Substitutions in a minibinder for a TfoX domain protein

The target is a bacterial TfoX N-terminal domain-containing protein, or possibly one domain of it.

Target sequence: MKKWKPAPREAVAAFEAAISGLAGAEPRKMFGYSCVFAKGNMFAGLHEAGMVLRLPDEERAEFLGLKGSGQFEPMPGRVMREYVVVPKVLLNAPEKLRAWVEKSLAYVSSLPTKPKKGPSGSKRSKSAKK

Starting minibinder: RTYVVDLEDGLVLGVGDEGIVRVWTDDPDDFKFVDKYNYAEAEAKKKKDRLEIDLRLYVENDDGTTRNEVTYKITVELDEDGEMVDATVEKQ

Computed backbone of the complex, before any changes:
Amino acid sequence: MKKWKPAPREAVAAFEAAISGLAGAEPRKMFGYSCVFAKGNMFAGLHEAGMVLRLPDEERAEFLGLKGSGQFEPMPGRVMREYVVVPKVLLNAPEKLRAWVEKSLAYVSSLPTKPKKGPSGSKRSKSAKK
Amino acid sequence: RTYVVDLEDGLVLGVGDEGIVRVWTDDPDDFKFVDKYNYAEAEAKKKKDRLEIDLRLYVENDDGTTRNEVTYKITVELDEDGEMVDATVEKQ
Repeated sequence: MKKWKPAPREAVAAFEAAISGLAGAEPRKMFGYSCVFAKGNMFAGLHEAGMVLRLPDEERAEFLGLKGSGQFEPMPGRVMREYVVVPKVLLNAPEKLRAWVEKSLAYVSSLPTKPKKGPSGSKRSKSAKK
Repeated sequence: RTYVVDLEDGLVLGVGDEGIVRVWTDDPDDFKFVDKYNYAEAEAKKKKDRLEIDLRLYVENDDGTTRNEVTYKITVELDEDGEMVDATVEKQ
């Protein structure tokens, strides 16, 4: 029997504090990890790599200037371009982290709404490729 | 290294050299599996010429019971250099 590696405890605590009372955040689970969506788009979550955020290009470039930050790569060779990993310096700075989470929420709130049960073949009309 | 195998329902399986198994989406902008499965379990065994993986996807209820359970048997065939040359996915 094999379980996923848990998110680091420090990241869990920081994530929970950062999303507490955040209007518009819809909590969900992905393979045992907690995450939050807005209008059908994920904007923050937990992973074995730590806490992750979704950011647009300019804010992402600024975020990646933080020491210890990095692009999110959920498995080797699979980089999720718009997602970044929250560094330890920010996990220890709850007001600053909340401000970044609010930027992520604002970003995905500006995107087209995705249905909760999207058709399996919208942009992936490859459902015919069984 | 990690061997990557596409599954159905927008899922991707990653199997590392030491038997570490991960499941994620094939599209970071579409999480359609979130409503079908919230947990996964896997076992991986490495043979001389292949990896054998049993993958179980499900929803765990608050009382510890499960629903929407699907099991896959995956075989990753390896060449003499340890590179993937084929993969089969059997839904149980």

Every structure and effect on binding described here comes from computation, not experiment.

Q: With Y39I/E41R, is the binder predicted to hold the target more firmly?

A: No, far less firmly. In the starting design, strand residue Tyr39 rests against target Gly32, while Glu41 has no lasting contact. The variant cannot be placed reliably on the target. Losing the flat aromatic ring may matter, but so may the charge reversal. The start remains the working design.

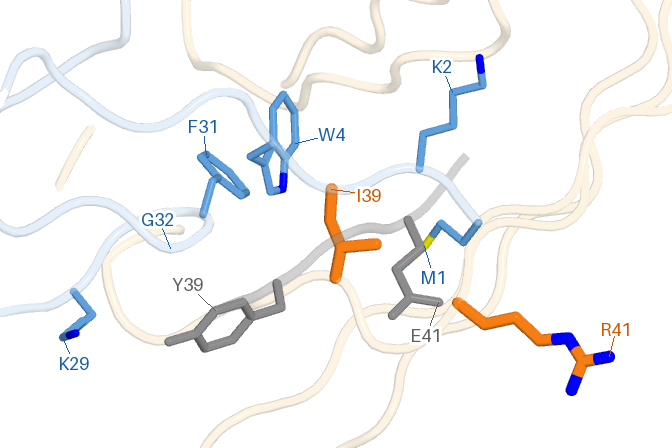
Y39I/E41R near target Trp4, Phe31 and Gly32, with old side chains gray, new ones orange and target residues blue. The close-ups each come from a single predicted structure, whose polar contacts are dashed; the text follows the consensus of the predictions, so the two can differ.

Q: Good or bad for predicted binding: E8Y?

A: Good. Neither glutamate nor tyrosine at this first-strand position steadily touches the target, so direct contact does not explain the gain. The binder shifts, adding a salt bridge from its Asp26 to target Arg78 and a hydrogen bond from its Asp29 to the backbone of target Met42, while its Asn38 loses some contacts. This becomes the working design.

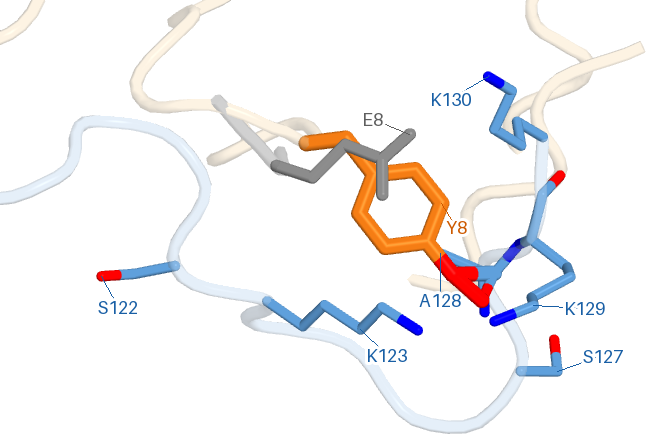
E8Y with target Ser122, Lys123 and Ala128.

Q: What does F33T do to predicted affinity?

A: It reduces it. Loop residue Phe33 lies against target Phe31, which the small, polar threonine does not reach. The binder moves and loses both bonds just gained. In this pose, the aromatic contact may help hold the loop in place. The substitution is dropped.

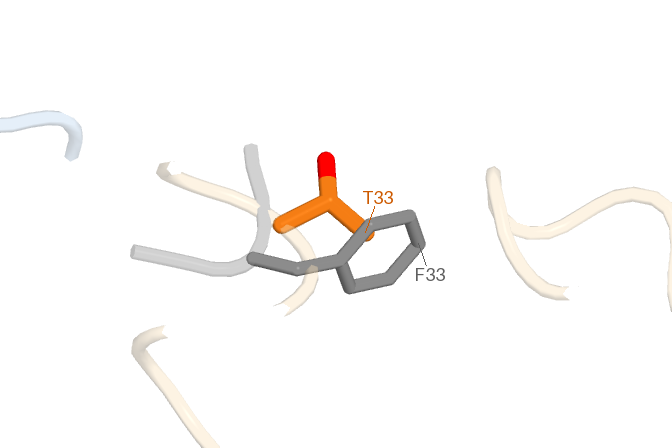
F33T, with the old binder overlaid on the new pose and no target residue near enough to draw.

Q: Is the V89Y variant expected to hold on as well as before?

A: No, far less well. Val89, in the binder's last strand, has no regular contact with the target, yet tyrosine there leaves no credible complex. The bulky ring might disturb the binder's own fold, though the contacts offer no explanation. Valine stays.

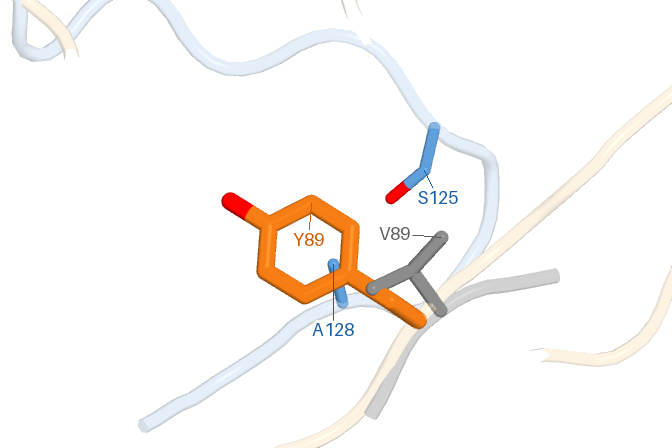
V89Y overlaid on the earlier pose, with target Ser125 and Ala128.

Q: Would Y8E/D30N/K32P/F33I give a firmer predicted hold?

A: No, about as firm as before. Ile33 loses the contact with target Phe31, but loop residues Asn30 and Pro32 settle against target Lys117, and the restored Glu8 grazes the target's tail. As the binder shifts, its Asn38 bonds to the backbone of target Phe31 and Gly32, while its Asp35 releases target Lys29. Gains and losses may cancel, and the working design is unchanged.

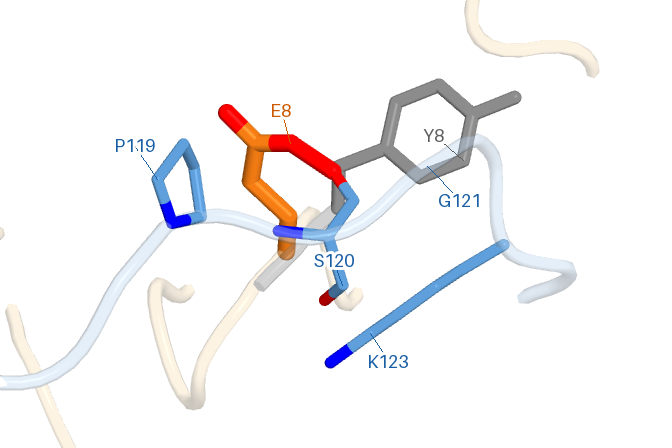
Y8E, with the old binder overlaid on the new pose, near target Ser120 and Gly121.

Q: In the model, is Y8V/D29N/Y37S/K91F good or bad for binding?

A: Bad. Binder loop residue Asp29 forms a salt bridge with target Arg54 and hydrogen bonds involving target Met42 and Lys114, whereas neutral asparagine only brushes Lys114. Ser37 loses the backbone bond that Tyr37 makes with target Phe31, and positions 8 and 91 contribute little contact either way. The lost charge is a plausible cause, but is not tested alone. None of the four is kept.

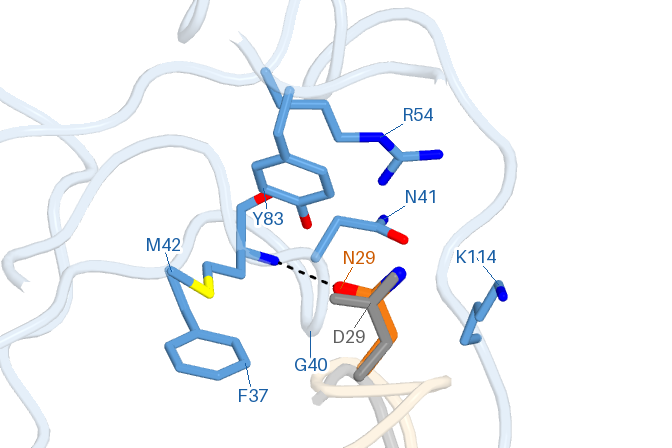
D29N with target Asn41, Met42, Arg54 and Lys114.

Q: How does L13I/V23Q/D30E/A40D affect computed affinity?

A: It reduces it sharply, leaving no dependable pose. In the binder's strands, Val23 sits against target Trp4 and Phe31, and Ala40 against Trp4. Leu13 and Asp30 touch the target only lightly. Polar glutamine and charged aspartate probably suit that aromatic surface poorly, although the blame cannot be divided. The set is discarded.

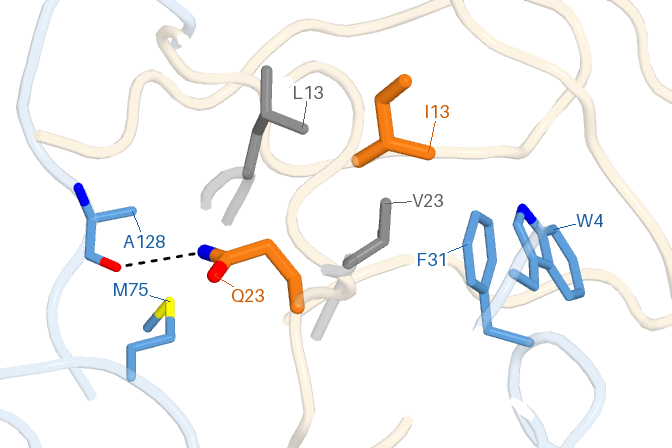
V23Q and L13I with target Trp4, Phe31 and Met75.

Q: Does the T2R/Y39R variant keep its predicted hold on the target?

A: No, it holds far less well, and its position becomes uncertain. In the working design, Thr2 contacts target Pro76 and Tyr39 lies along target Lys3. Arginine at 39 would bring positive charge to the target's lysine-rich N-terminus, so repulsion is one possibility, but Arg2 could also contribute. Neither is retained.

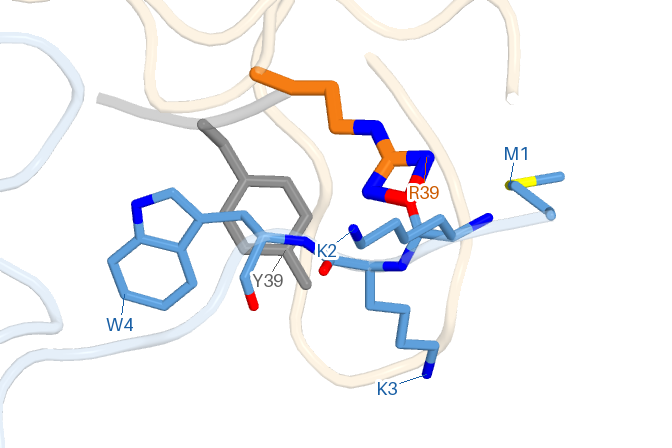
Y39R with target Met1, Lys2, Lys3 and Trp4.

Q: Would D86E make the modelled binder hold on more firmly?

A: No, about as firmly as before. Asp86, in the last strand, forms a salt bridge with target Lys126, and the longer glutamate makes no persistent contact. This suggests that the pairing with the target's probably flexible tail is worth little. The working design keeps Asp86.

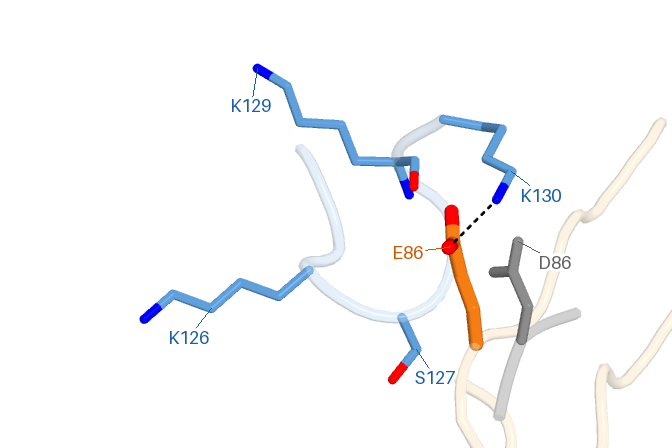
D86E with target Lys126, Ser127 and Lys129.

Q: Good or bad for expected binding: V4E/Y8W/L11W/N38F?

A: Very bad, with no trustworthy placement on the target. Among these binder strand residues, Val4 contacts target Met75 and Arg78, Leu11 contacts target Phe31, Asn38 skims the target and Tyr8 stays clear. A charge beside methionine or crowding by larger rings could each be responsible. All four are set aside.

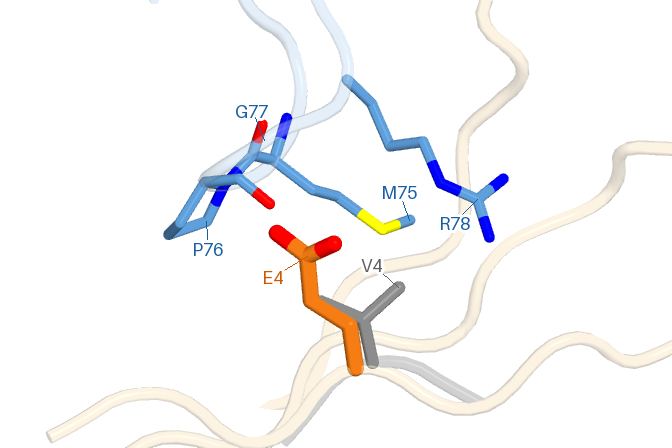
V4E overlaid on the earlier pose, with target Met75, Pro76 and Arg78.

Q: What happens to predicted affinity with I20V/T25V/K32P/N38A?

A: It rises. Binder Val20 reaches target Trp4, which isoleucine does not, and Val25 adds target Met30 to the Phe31 contact made by threonine. Pro32 and Ala38 touch only lightly. In the shifted pose, binder Val23 gains a hydrogen bond to target His47 and binder Trp24 meets target Met42. Better nonpolar packing may explain the gain, though no single substitution can be credited. All four enter the working design.

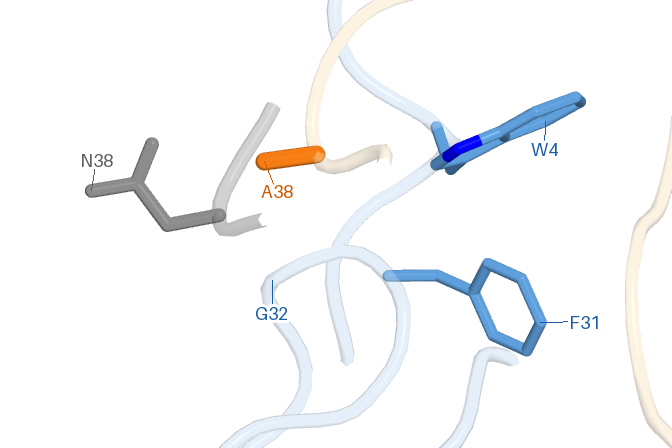
N38A with target Trp4, Phe31 and Gly32.

Q: Is the P32L variant predicted to hold on as well as before?

A: No, less well. Both residues merely graze the target near Gly118. However, the binder moves, and its Val20, Val23 and Trp24 lose their new contacts with target Trp4, His47 and Met42. Proline restricts the backbone, so it may help by shaping the loop. Pro32 stays.

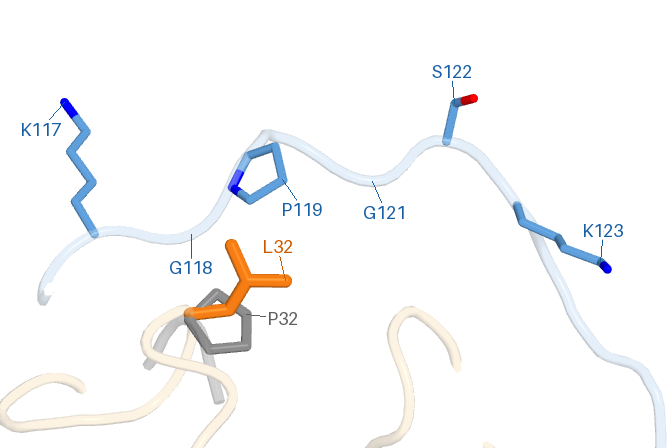
P32L with target Lys117, Gly118 and Pro119.

Q: With Y37S, would the computed hold be firmer?

A: No, less firm. Loop residue Tyr37 leans on target Phe31 and makes a backbone hydrogen bond to target Trp4. Serine instead bonds to the backbone of target Lys29, and the binder slips from its contacts with target His47 and Met42. The new bond apparently cannot make up for these losses, so Tyr37 is kept.

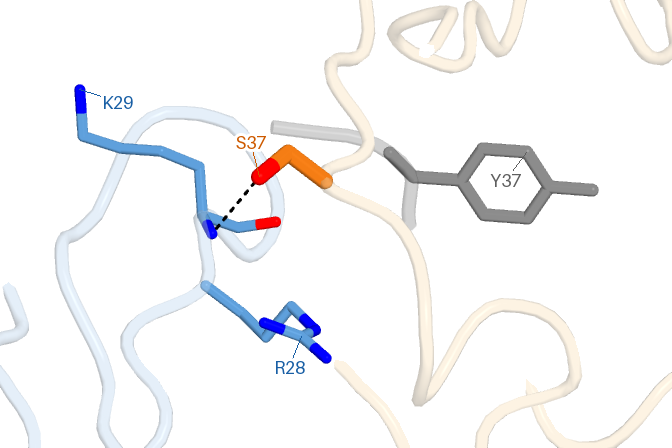
Y37S, with the old binder overlaid on the new pose, near target Arg28 and Lys29.

Q: Is Y39L good or bad for modelled binding?

A: Very bad. Binder Tyr39 lies against target Met1 and Lys3, whereas leucine finds no stable partner. The pose changes, again losing contacts with target Trp4, His47 and Met42. A hydrophobic side chain alone seems insufficient here, and the substitution is dropped.

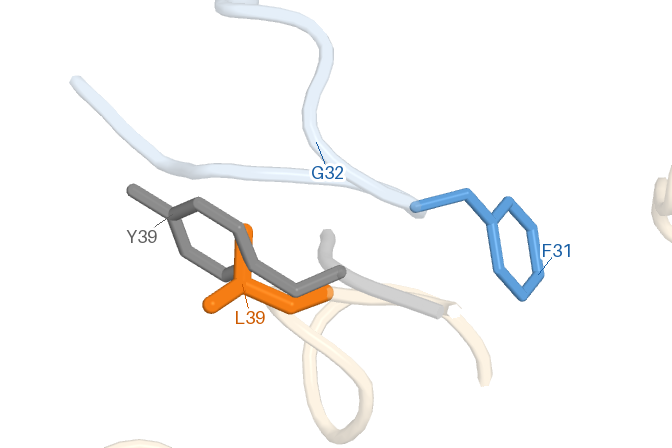
Y39L, with the old binder overlaid on the new pose, near target Phe31 and Gly32.

Q: What does F33T/D35A do to expected affinity?

A: It raises it. Loop residue Asp35 gives up a salt bridge with target Arg28 and backbone bonds with target Lys29, while alanine nestles against target Met30 and bonds to the backbone of target Phe31. Binder Asp30 also gains a backbone bond with target Gly40. Phe33 has no steady target contact in this pose, which may be why threonine, harmful earlier, is now tolerated. The pair joins the working design, with neither individually credited.

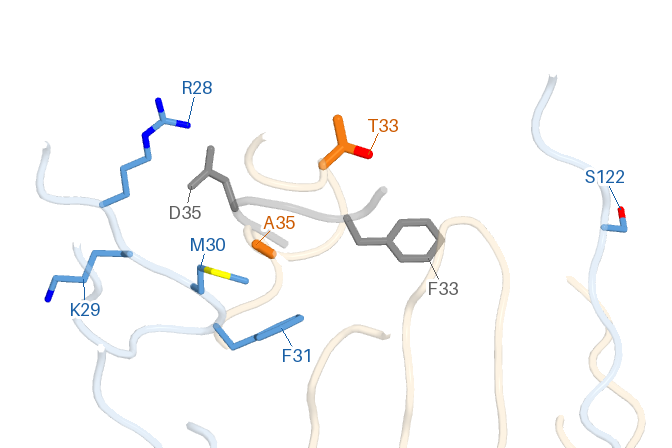
D35A and F33T with target Arg28, Lys29, Met30 and Phe31.

Q: Does the D6R/D30E variant hold on as well as before in the prediction?

A: No, less well. Asp6, in the first strand, forms a salt bridge with target Arg78, and arginine puts a like charge there instead. Glu30 trades the backbone bond with target Gly40 for a salt bridge with target Lys117, and the binder shifts. Repulsion is a likely contributor, though it is not isolated. Both aspartates stay.

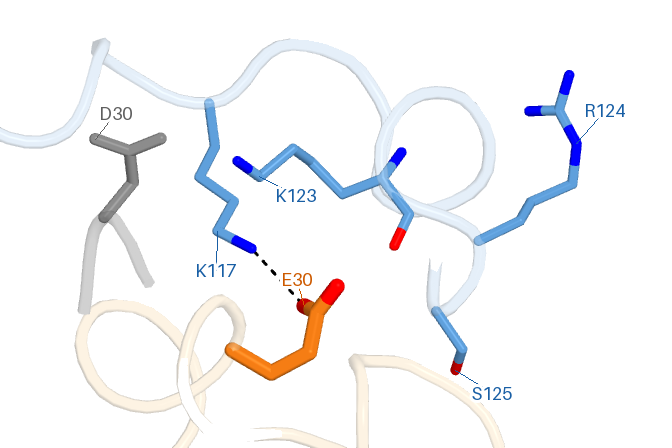
D30E, with the old binder overlaid on the new pose, near target Lys117 and Lys123.

Q: Would Y39F be predicted to tighten the hold?

A: No, it loosens it greatly. Binder Tyr39 runs along target Met1, Lys2 and Lys3, but phenylalanine lies against target Lys29 and Gly32 instead. Only the hydroxyl differs, so it may help position the ring, although no hydrogen bond from it to the target is seen. Tyrosine remains.

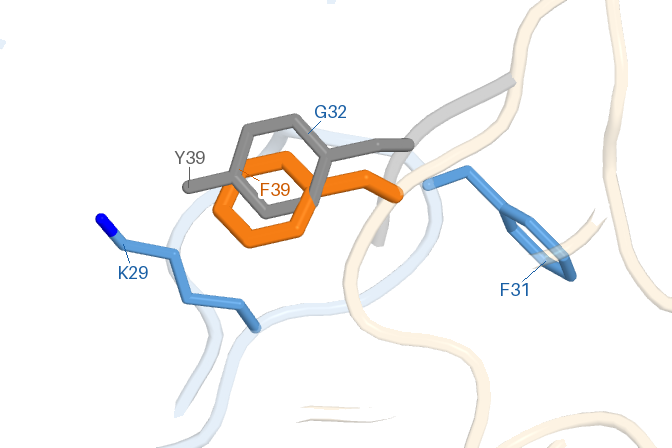
Y39F, with the old binder overlaid on the new pose, near target Lys29, Phe31 and Gly32.

Q: Good or bad for computed binding: D29F?

A: Very bad. Binder Asp29 touches target Asn41, bonds to the backbone of target Met42 and pairs with target Arg54. Phenylalanine does none of this, and the binder is displaced. Together with the earlier variant containing asparagine, this suggests a site that needs a small, negatively charged side chain. Asp29 is kept.

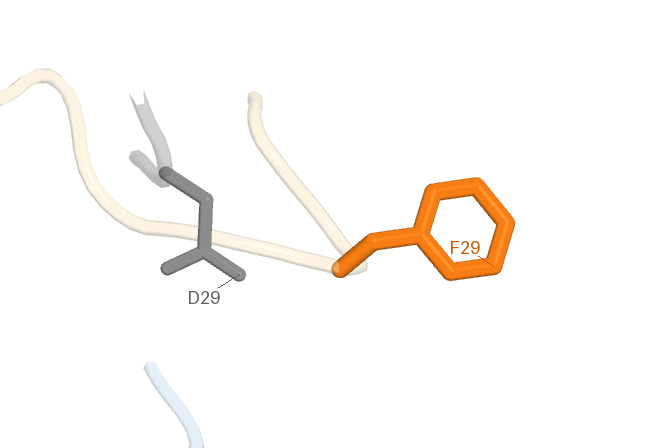
D29F, with the old binder overlaid on the new pose and no target residue near enough to draw.

The best design overall carries E8Y/I20V/T25V/K32P/F33T/D35A/N38A. It is predicted to bind far better than the start, with a confidently modelled interface.

Final minibinder: RTYVVDLYDGLVLGVGDEGVVRVWVDDPDDFPTVAKYAYAEAEAKKKKDRLEIDLRLYVENDDGTTRNEVTYKITVELDEDGEMVDATVEKQ

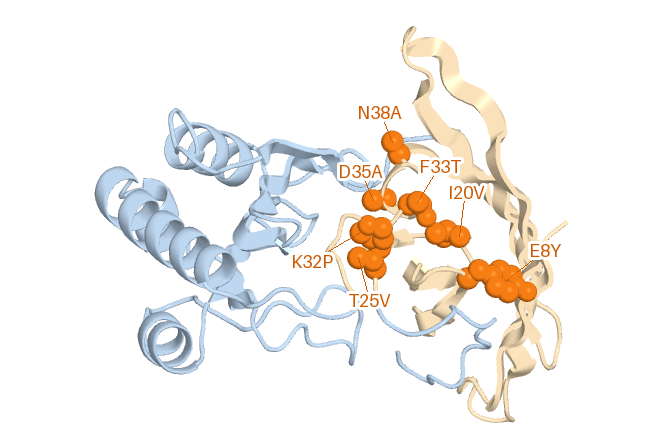
The final complex, with the target pale blue, the binder pale orange and side chains that differ from the start as orange spheres.

Q: What does this target want from a binder?

A: The predictions favor nonpolar cover for target Trp4, Met30, Phe31, Met42 and Met75. Binder Val4, Leu11, Val20, Val23, Val25, Pro28, Phe31, Ala35 and Ala40 supply it, along with Trp24, which spans much of this surface but is never substituted. Around that patch, they favor complementary charges, with binder Asp29 at target Arg54, Asp6 at target Arg78 and Arg22 at target Glu48.

They also favor tyrosine at binder position 39, along the target's N-terminus, where even phenylalanine fares poorly. Tyr37 and Pro32 appear to support the pose, and Tyr8 helps for less obvious reasons. The predictions argue against replacing Asp29 or Tyr39, adding bulk at binder position 89 and, more tentatively, placing polar groups against the aromatic patch or positive charges beside the target's basic residues.